# Shaping a nanobody against an archaeal zinc protease domain

The starting design is a 116-residue nanobody that sits against strands and loops of its target, a putative ATP-dependent zinc protease domain-containing protein from unclassified Euryarchaeota. All structures and binding outcomes here are computed, not measured.

Target sequence: MVSERRQQPARTSIGVIEEVTLRGSKGDIRVLARIDTGAARTSLDTDLAARAGLGPVFDRVRVRAAAAHEPEERDVVDARVVIAGREFDVAVAITDRKDMRYHMIVGMDILRDSGFLVDPSKGNGRENEGKRPRRNP

Starting design: QVQLVESGGGLVRTGGSLRLSCAASGSTSDLRVFKWYRQAPGLQREWIATITRDGTTYYASSVEGRFTGSRENEETVYLYLNNLEPEDTAVYYCEVLVNGGLKRYWGQGTQVTVSS

Here is the predicted structure of the unmutated complex.
């Protein structure tokens, strides 16, 4: 006899690269994002945020990039972000990422309470679609 | 740890006004942004207002011109609800963002009911 209370739905597995939908006042924009458990904050390219119509800026935060000697101040906007069919309301830091391989980084601010399982073996095909890596975010 | 208490809800006729309050207590040294939301029965929670650290306010289009937010001090914000309509009936929630948005705290909500 199987108890219904012990039956748990499977958690959604996501890869290290995922297609994300940004929902903004100018419509939906799809972007490939790096899923980064080492990042505390979700980051987004300034031009991408503007094209989605995200804003207004309501805060500034200090963020230390992996290679940076000093923390950088970044503007913060609200974003509605869809990942694997799930929508998240998140305060995202925006900065110039036009020269980075991924214009969006999904951080622990989303991942911690998402219920997602991150599978490092997924997403390799998507990386092969892109240009050479430039550097870590 | 932050606790939020909303108050000021109630029953009001169409065209009436209410003032909602949201008071924070606890570890209140880094309260950056307050937001107001509402949720009607059977509907998804709707963002309606943001009140920034410096007191600047932003509103959803559904309430702009009728609702006014204000920040009295670091721990207390108000939402003035004017020209209320039955579709404004909802539980109104306050949220505060700390640590630059990495932590969020919610109140238990206050009921607003607008009768015809």
């Amino acid at each position: 006899m199987v108890s219904e209370r012990r039956q748990q739905p499977a958690r959604t597995s996501i890869g290290v690269i995922e297609e994300v939908t940004l929902r903004g006042s100018k419509g939906d924009i799809r972007v490939l994002a790096r899923i980064d458990t080492g990042a505390a904050r979700t980051s987004l390219d300034t031009d991408l945020a503007a094209r989605a119509g995200l804003g207004p800026v309501f805060d500034r935060v200090r963020v230390r990039a992996a290679a940076a000697h000093e923390p950088e101040e970044r503007d913060v906007v609200d974003a509605r972000v869809v990942i694997a069919g799930r929508e998240f309301d998140v305060a995202v830091a925006i900065t110039d990422r036009k020269d980075m391989r991924y214009h969006m980084i999904v951080g622990m601010d989303i991942l911690r309470d998402s219920g997602f399982l991150v599978d490092p073996s997924k997403g390799n095909g998507r990386e092969n679609e892109g240009k050479r890596p430039r550097r870590n975010p | 740890q932050v606790q939020l208490v909303e108050s000021g809800g109630g029953l009001v006729r169409t065209g009436g006004s209410l003032r909602l309050s949201c008071a924070a207590s606890g570890s209140t040294s880094d309260l950056r942004v307050f937001k107001w939301y509402r949720q009607a029965p059977g509907l998804q929670r709707e963002w309606i207002a943001t009140i920034t650290r410096d007191g600047t306010t932003y509103y959803a289009s559904s309430v702009e011109g009728r609702f006014t937010g204000s920040r009295e001090n670091e721990e207390t914000v108000y939402l003035y609800l004017n020209n209320l309509e039955p579709e404004d009936t909802a539980v109104y929630y306050c949220e505060v963002l700390v640590n630059g948005g990495l932590k969020r705290y919610w109140g238990q909500g206050t009921q607003v009911t607008v009768s015809s």

Numbering runs sequentially along each chain, not by an antibody scheme. Binder Val33, Thr52 and Leu97 gather around target Phe58, while binder Tyr58 rests on target Pro56. Binder Arg32 and Lys35 form salt bridges with target Asp59 and Asp78, respectively. In CDR3, Asn99 and Gly100 make backbone hydrogen bonds to target Arg41, and Leu102 lies against it. This design is our first lead.

## 1. R32N and V33D

Were the binder to carry R32N and V33D, how would it fare against the starting design?

Prediction: Likely far worse.

In CDR1, Arg32 pairs with target Asp59 and hydrogen-bonds to the target's Arg60 backbone, while Val33 touches target Phe58. No reliable pose emerges for the variant. Removing a positive charge and adding a negative one near an aspartate plausibly hurts, though neither substitution is tested alone.

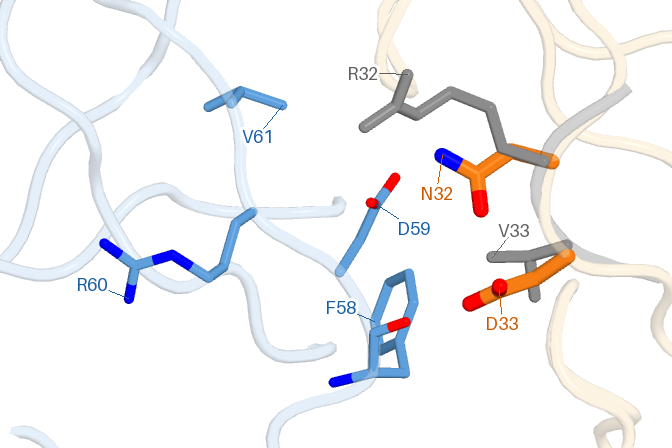
R32N and V33D near target Phe58, Asp59 and Arg60, with old side chains gray, new ones orange and target residues blue. These views use one predicted model apiece and draw its polar contacts as dashes; some don't hold up in repeat predictions, and the text doesn't count them.

## 2. R32K

Does R32K at least match the current lead?

Prediction: Yes, and it should surpass it.

Lysine keeps the salt bridge to target Asp59, gives up the Arg60 hydrogen bond, and lies against target Phe58 and Asp59. The pose shifts, adding contacts from binder Leu97 to target Asp78 and from the binder's Gly100 backbone to Asp59. These may outweigh binder Glu95 approaching the like-charged Asp78. R32K is carried forward.

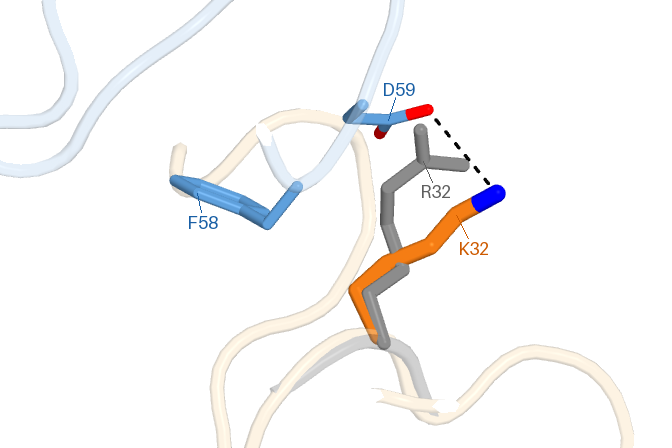
R32K with target Phe58 and Asp59.

## 3. G100F

How should G100F rank against the current lead?

Prediction: Below it.

The backbone of binder Gly100 hydrogen-bonds to target Arg41 and Asp59. Phenylalanine instead leans on target Arg41 and Asp109 and makes a backbone hydrogen bond with Ala91. The binder shifts and gains contacts with target Pro56 and Phe58, but its Lys32 loses its packing and salt bridge, apparently a poor trade.

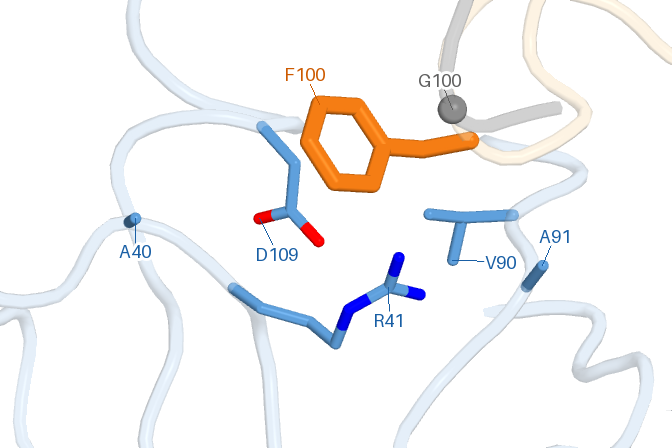
G100F with target Arg41, Ala91 and Asp109.

## 4. R104E

Would you expect R104E to help this binder engage the target?

Prediction: No, it should greatly hinder engagement.

Arg104, in CDR3, forms a salt bridge with target Asp78 and touches Asp89. Glutamate would probably be repelled by both, and the design finds no dependable pose.

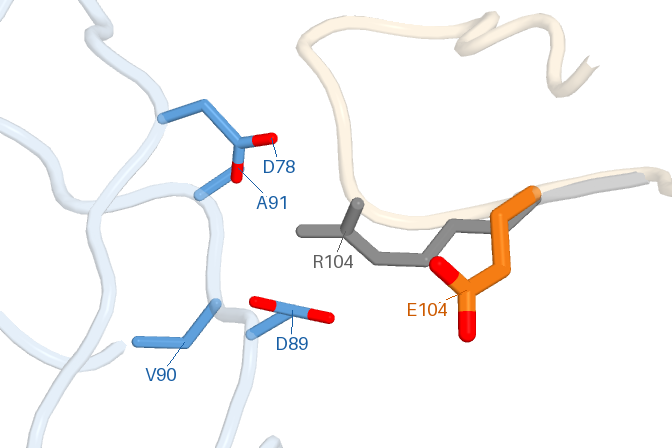
R104E with target Asp78 and Asp89.

## 5. Y58N and G100F

Would Y58N with G100F strengthen the binder's grip?

Prediction: No, the modelled grip is much weaker.

Binder Tyr58, in CDR2, loses the ring that meets target Pro56, and Gly100, which hydrogen-bonds to target Arg41 and Asp59, gains a bulky side chain. The binder cannot be placed with confidence. G100F alone costs less, suggesting that asparagine adds to the damage.

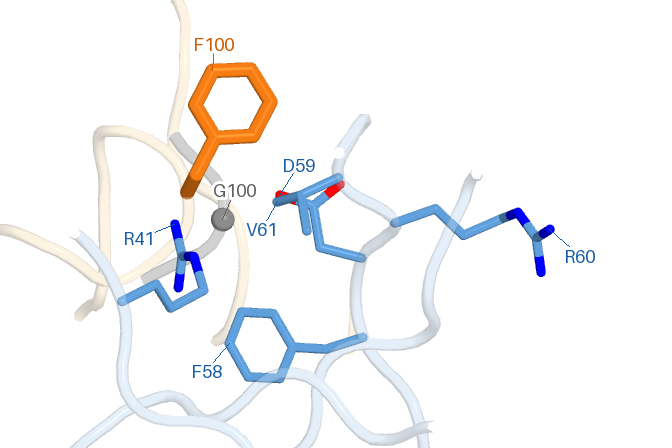
G100F with target Arg41, Phe58 and Asp59.

## 6. L102Q and R104Y

Any binding penalty from L102Q with R104Y?

Prediction: Yes, a large one is expected.

Glutamine puts a polar group where binder Leu102 lies along target Arg41, and tyrosine cannot reproduce Arg104's salt bridge to target Asp78. Either could matter, and there is no trustworthy pose to inspect.

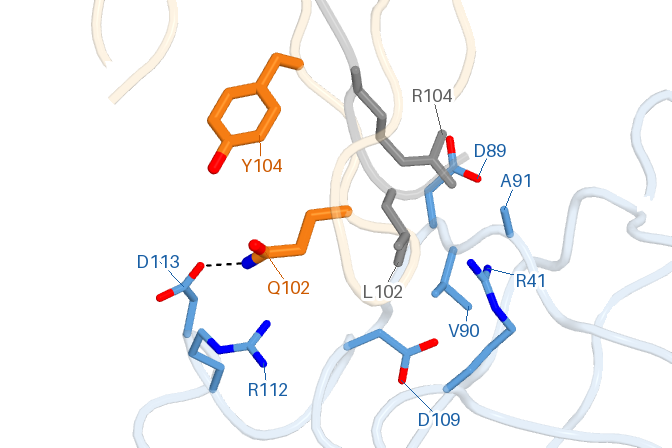
L102Q and R104Y with target Arg41, Asp89 and Asp109.

## 7. Y58L and R104W

How would a binder carrying Y58L and R104W fare against the current lead?

Prediction: Likely much worse.

The binder docks differently. Its Leu58 only grazes target Arg51 and its Trp104 meets target Arg101, replacing contacts with target Pro56, Asp78 and Asp89. Losing the charged anchor may contribute to the move.

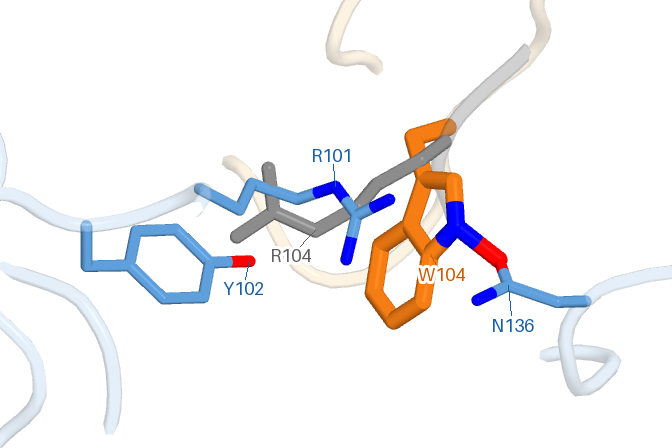
R104W with target Arg101, Tyr102 and Asn136.

## 8. L97Y

You need a binder at least as good as the current lead. Does L97Y clear that bar?

Prediction: No, it likely falls short.

Binder Leu97 touches target Phe58 and Asp78. Tyrosine keeps the Phe58 contact, reaches target Ala91 and hydrogen-bonds to Asp78. However, the pose shifts and binder Lys32 loses its packing, so making room for the ring may cost more than the new bond returns.

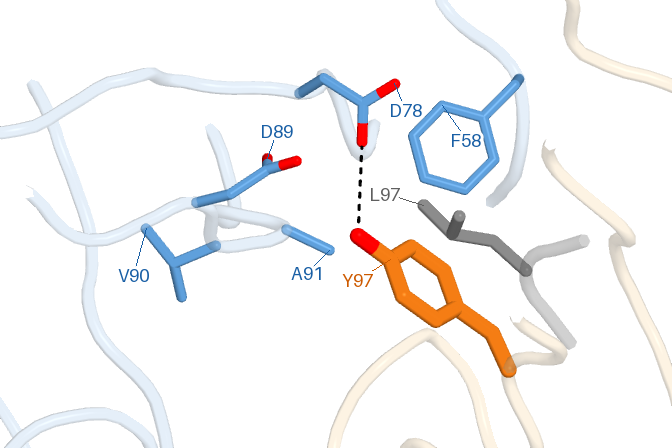
L97Y with target Phe58, Asp78 and Ala91.

## 9. R104L

Where should R104L rank relative to the current lead?

Prediction: Far below it.

Leucine offers hydrocarbon surface but no charge to target Asp78 and Asp89, and no convincing pose results. This suggests that merely avoiding repulsion at binder position 104 is not enough.

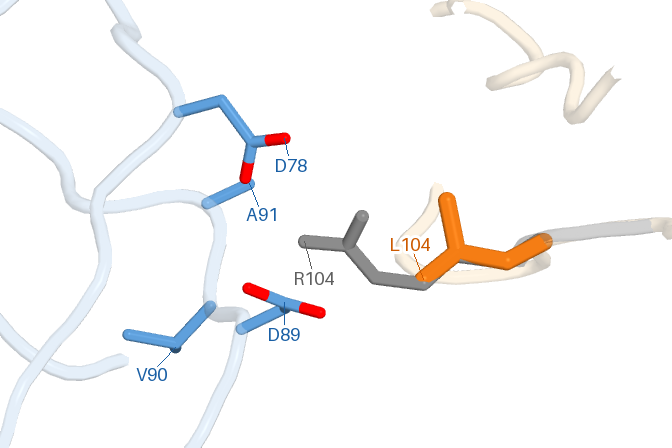
R104L with target Asp78 and Asp89.

## 10. G101V

Would you expect G101V to help engagement?

Prediction: No, it should hinder it severely.

Binder Gly101 only brushes target Phe58 and Ala91, yet valine leaves the pose uncertain. The contacts do not explain this. Perhaps CDR3 needs a backbone shape or a tight clearance that glycine allows.

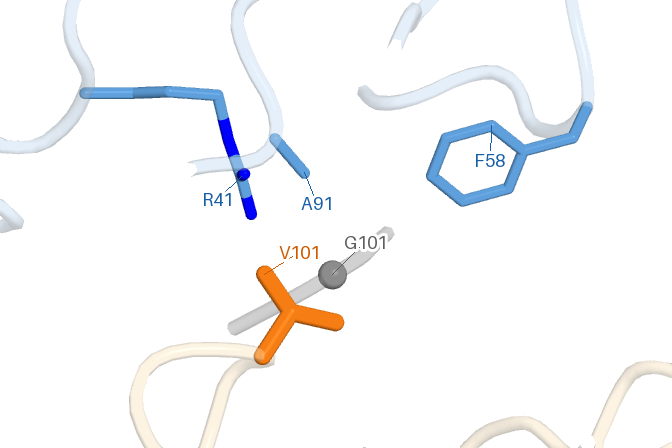
G101V with target Arg41, Phe58 and Ala91.

## 11. R104T

Would R104T tighten the binder's hold?

Prediction: No, it should loosen it greatly.

Threonine is polar, but short and neutral, and this design has no reliable pose. Together with glutamate and leucine, it suggests that binder Arg104 serves target Asp78 through reach and positive charge.

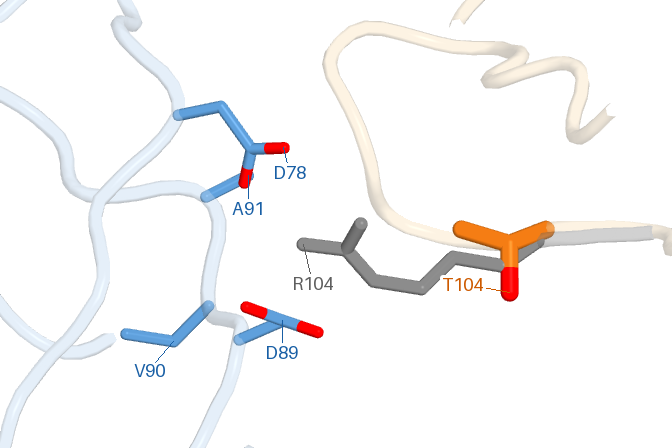
R104T with target Asp78 and Asp89.

## 12. Y58F

Any binding penalty from Y58F?

Prediction: None; the computed effect is a bonus.

Without its hydroxyl, the binder's ring still rests on target Pro56 and now also meets target Phe58. As the pose shifts, binder Lys35 and Thr52 close onto that target ring, and binder Val33 reaches target Asp59. Binder Lys32 loses its packing and salt bridge, but fuller burial of the nonpolar patch seems to compensate. Y58F joins R32K in the current lead.

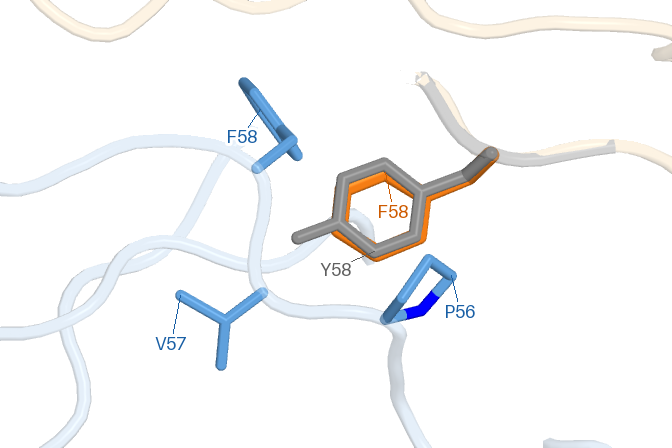
Y58F with target Pro56, Val57 and Phe58.

## 13. T50R and L102T

Were the binder to carry T50R and L102T, how would it compare with the current lead?

Prediction: Likely far worse.

Thr50, in CDR2, skims target Phe58, while binder Leu102 now contacts target Ala40, Arg41 and Asp109. The variant has no credible pose. Arginine may crowd the first site and threonine may underfill the second, but their effects cannot be separated.

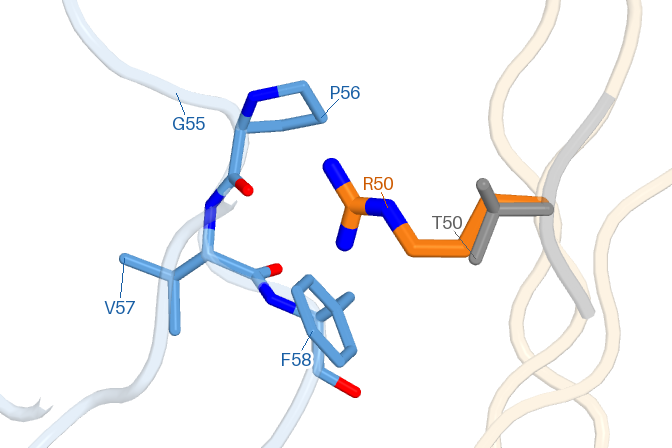
T50R with target Pro56, Val57 and Phe58.

## 14. G100P

Does G100P meet the standard of the current lead?

Prediction: No, it likely falls far short.

Binder Gly100 hydrogen-bonds through its backbone to target Arg41. Proline restricts backbone geometry and could distort this loop, which would fit the lack of a dependable pose.

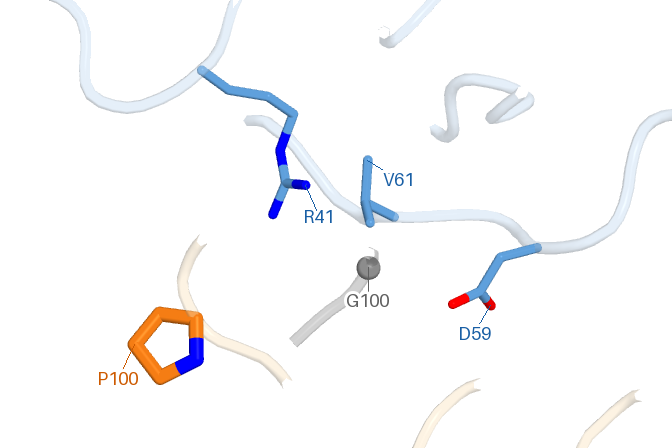
G100P with target Arg41, Asp59 and Val61.

## 15. L97F

How should L97F rank against the current lead?

Prediction: Far below it.

Phenylalanine keeps leucine's contact with target Phe58 and adds Ala91, while binder Arg104 gains a hydrogen bond to the target's Asp89 backbone. These gains do not explain the drop. Since tyrosine also fares worse, an aromatic ring may fit poorly here.

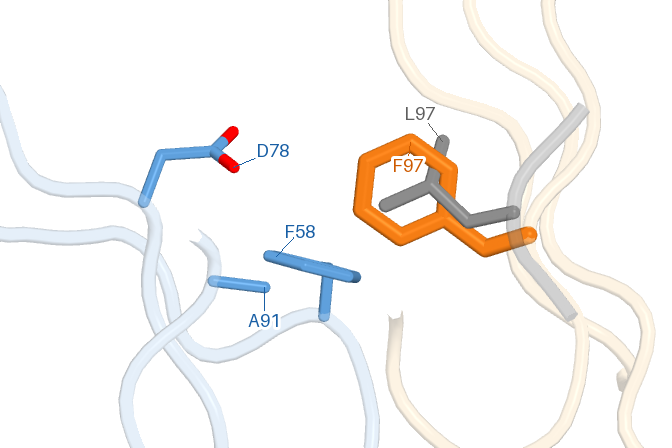
L97F with target Phe58, Asp78 and Ala91.

## 16. L31K and T57V

Would you expect L31K with T57V to help the binder engage?

Prediction: Yes, the pair should help.

Neither position 31 in CDR1 nor position 57 in CDR2 touches the target consistently, before or after. The benefit may be indirect, perhaps through loop shape, and cannot be assigned to either substitution. Both are carried forward.

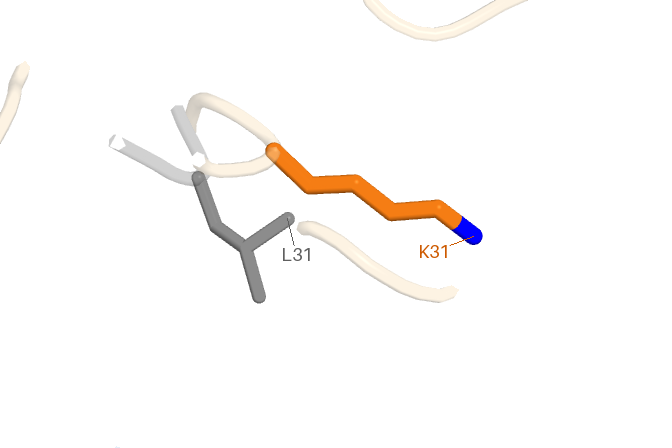
L31K, with no target residue close enough to draw.

## What this target wants

The best design combines L31K, R32K, T57V and Y58F. It is predicted to bind far better than the start, with moderate confidence in its interface.

Final design: QVQLVESGGGLVRTGGSLRLSCAASGSTSDKKVFKWYRQAPGLQREWIATITRDGTVFYASSVEGRFTGSRENEETVYLYLNNLEPEDTAVYYCEVLVNGGLKRYWGQGTQVTVSS

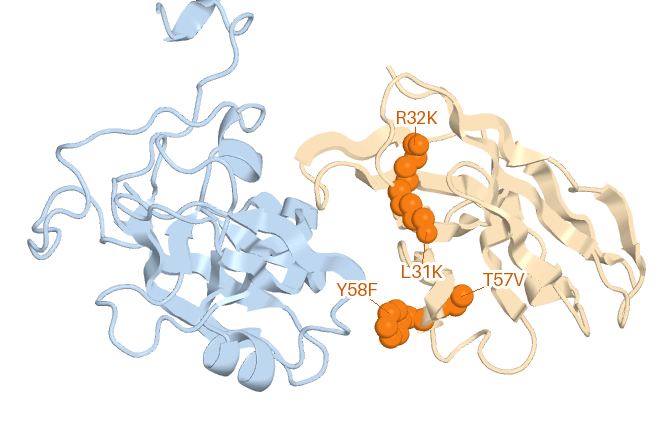
The final complex, with the target pale blue, the binder pale orange and the substituted side chains as orange spheres.

The predictions favor enclosing target Phe58 with binder Val33, Lys35, Thr50, Thr52, Phe58 and Leu97. They prefer phenylalanine to tyrosine at binder position 58, and leucine to either ring at 97.

They also favor positive side chains facing the target's aspartates. In the final model, binder Lys35 pairs with Asp78 and binder Arg53 with Asp59. Binder Arg104 looks worth keeping: although it is not among the final contacts, every replacement tried fares far worse.

Beside target Arg41, the predictions favor a CDR3 that keeps the hydrogen bonds of Asn99 and Gly100, the small Gly101 and the nonpolar Leu102. They argue against bulky or rigid replacements for those glycines, and against new negative charge near the target's aspartates.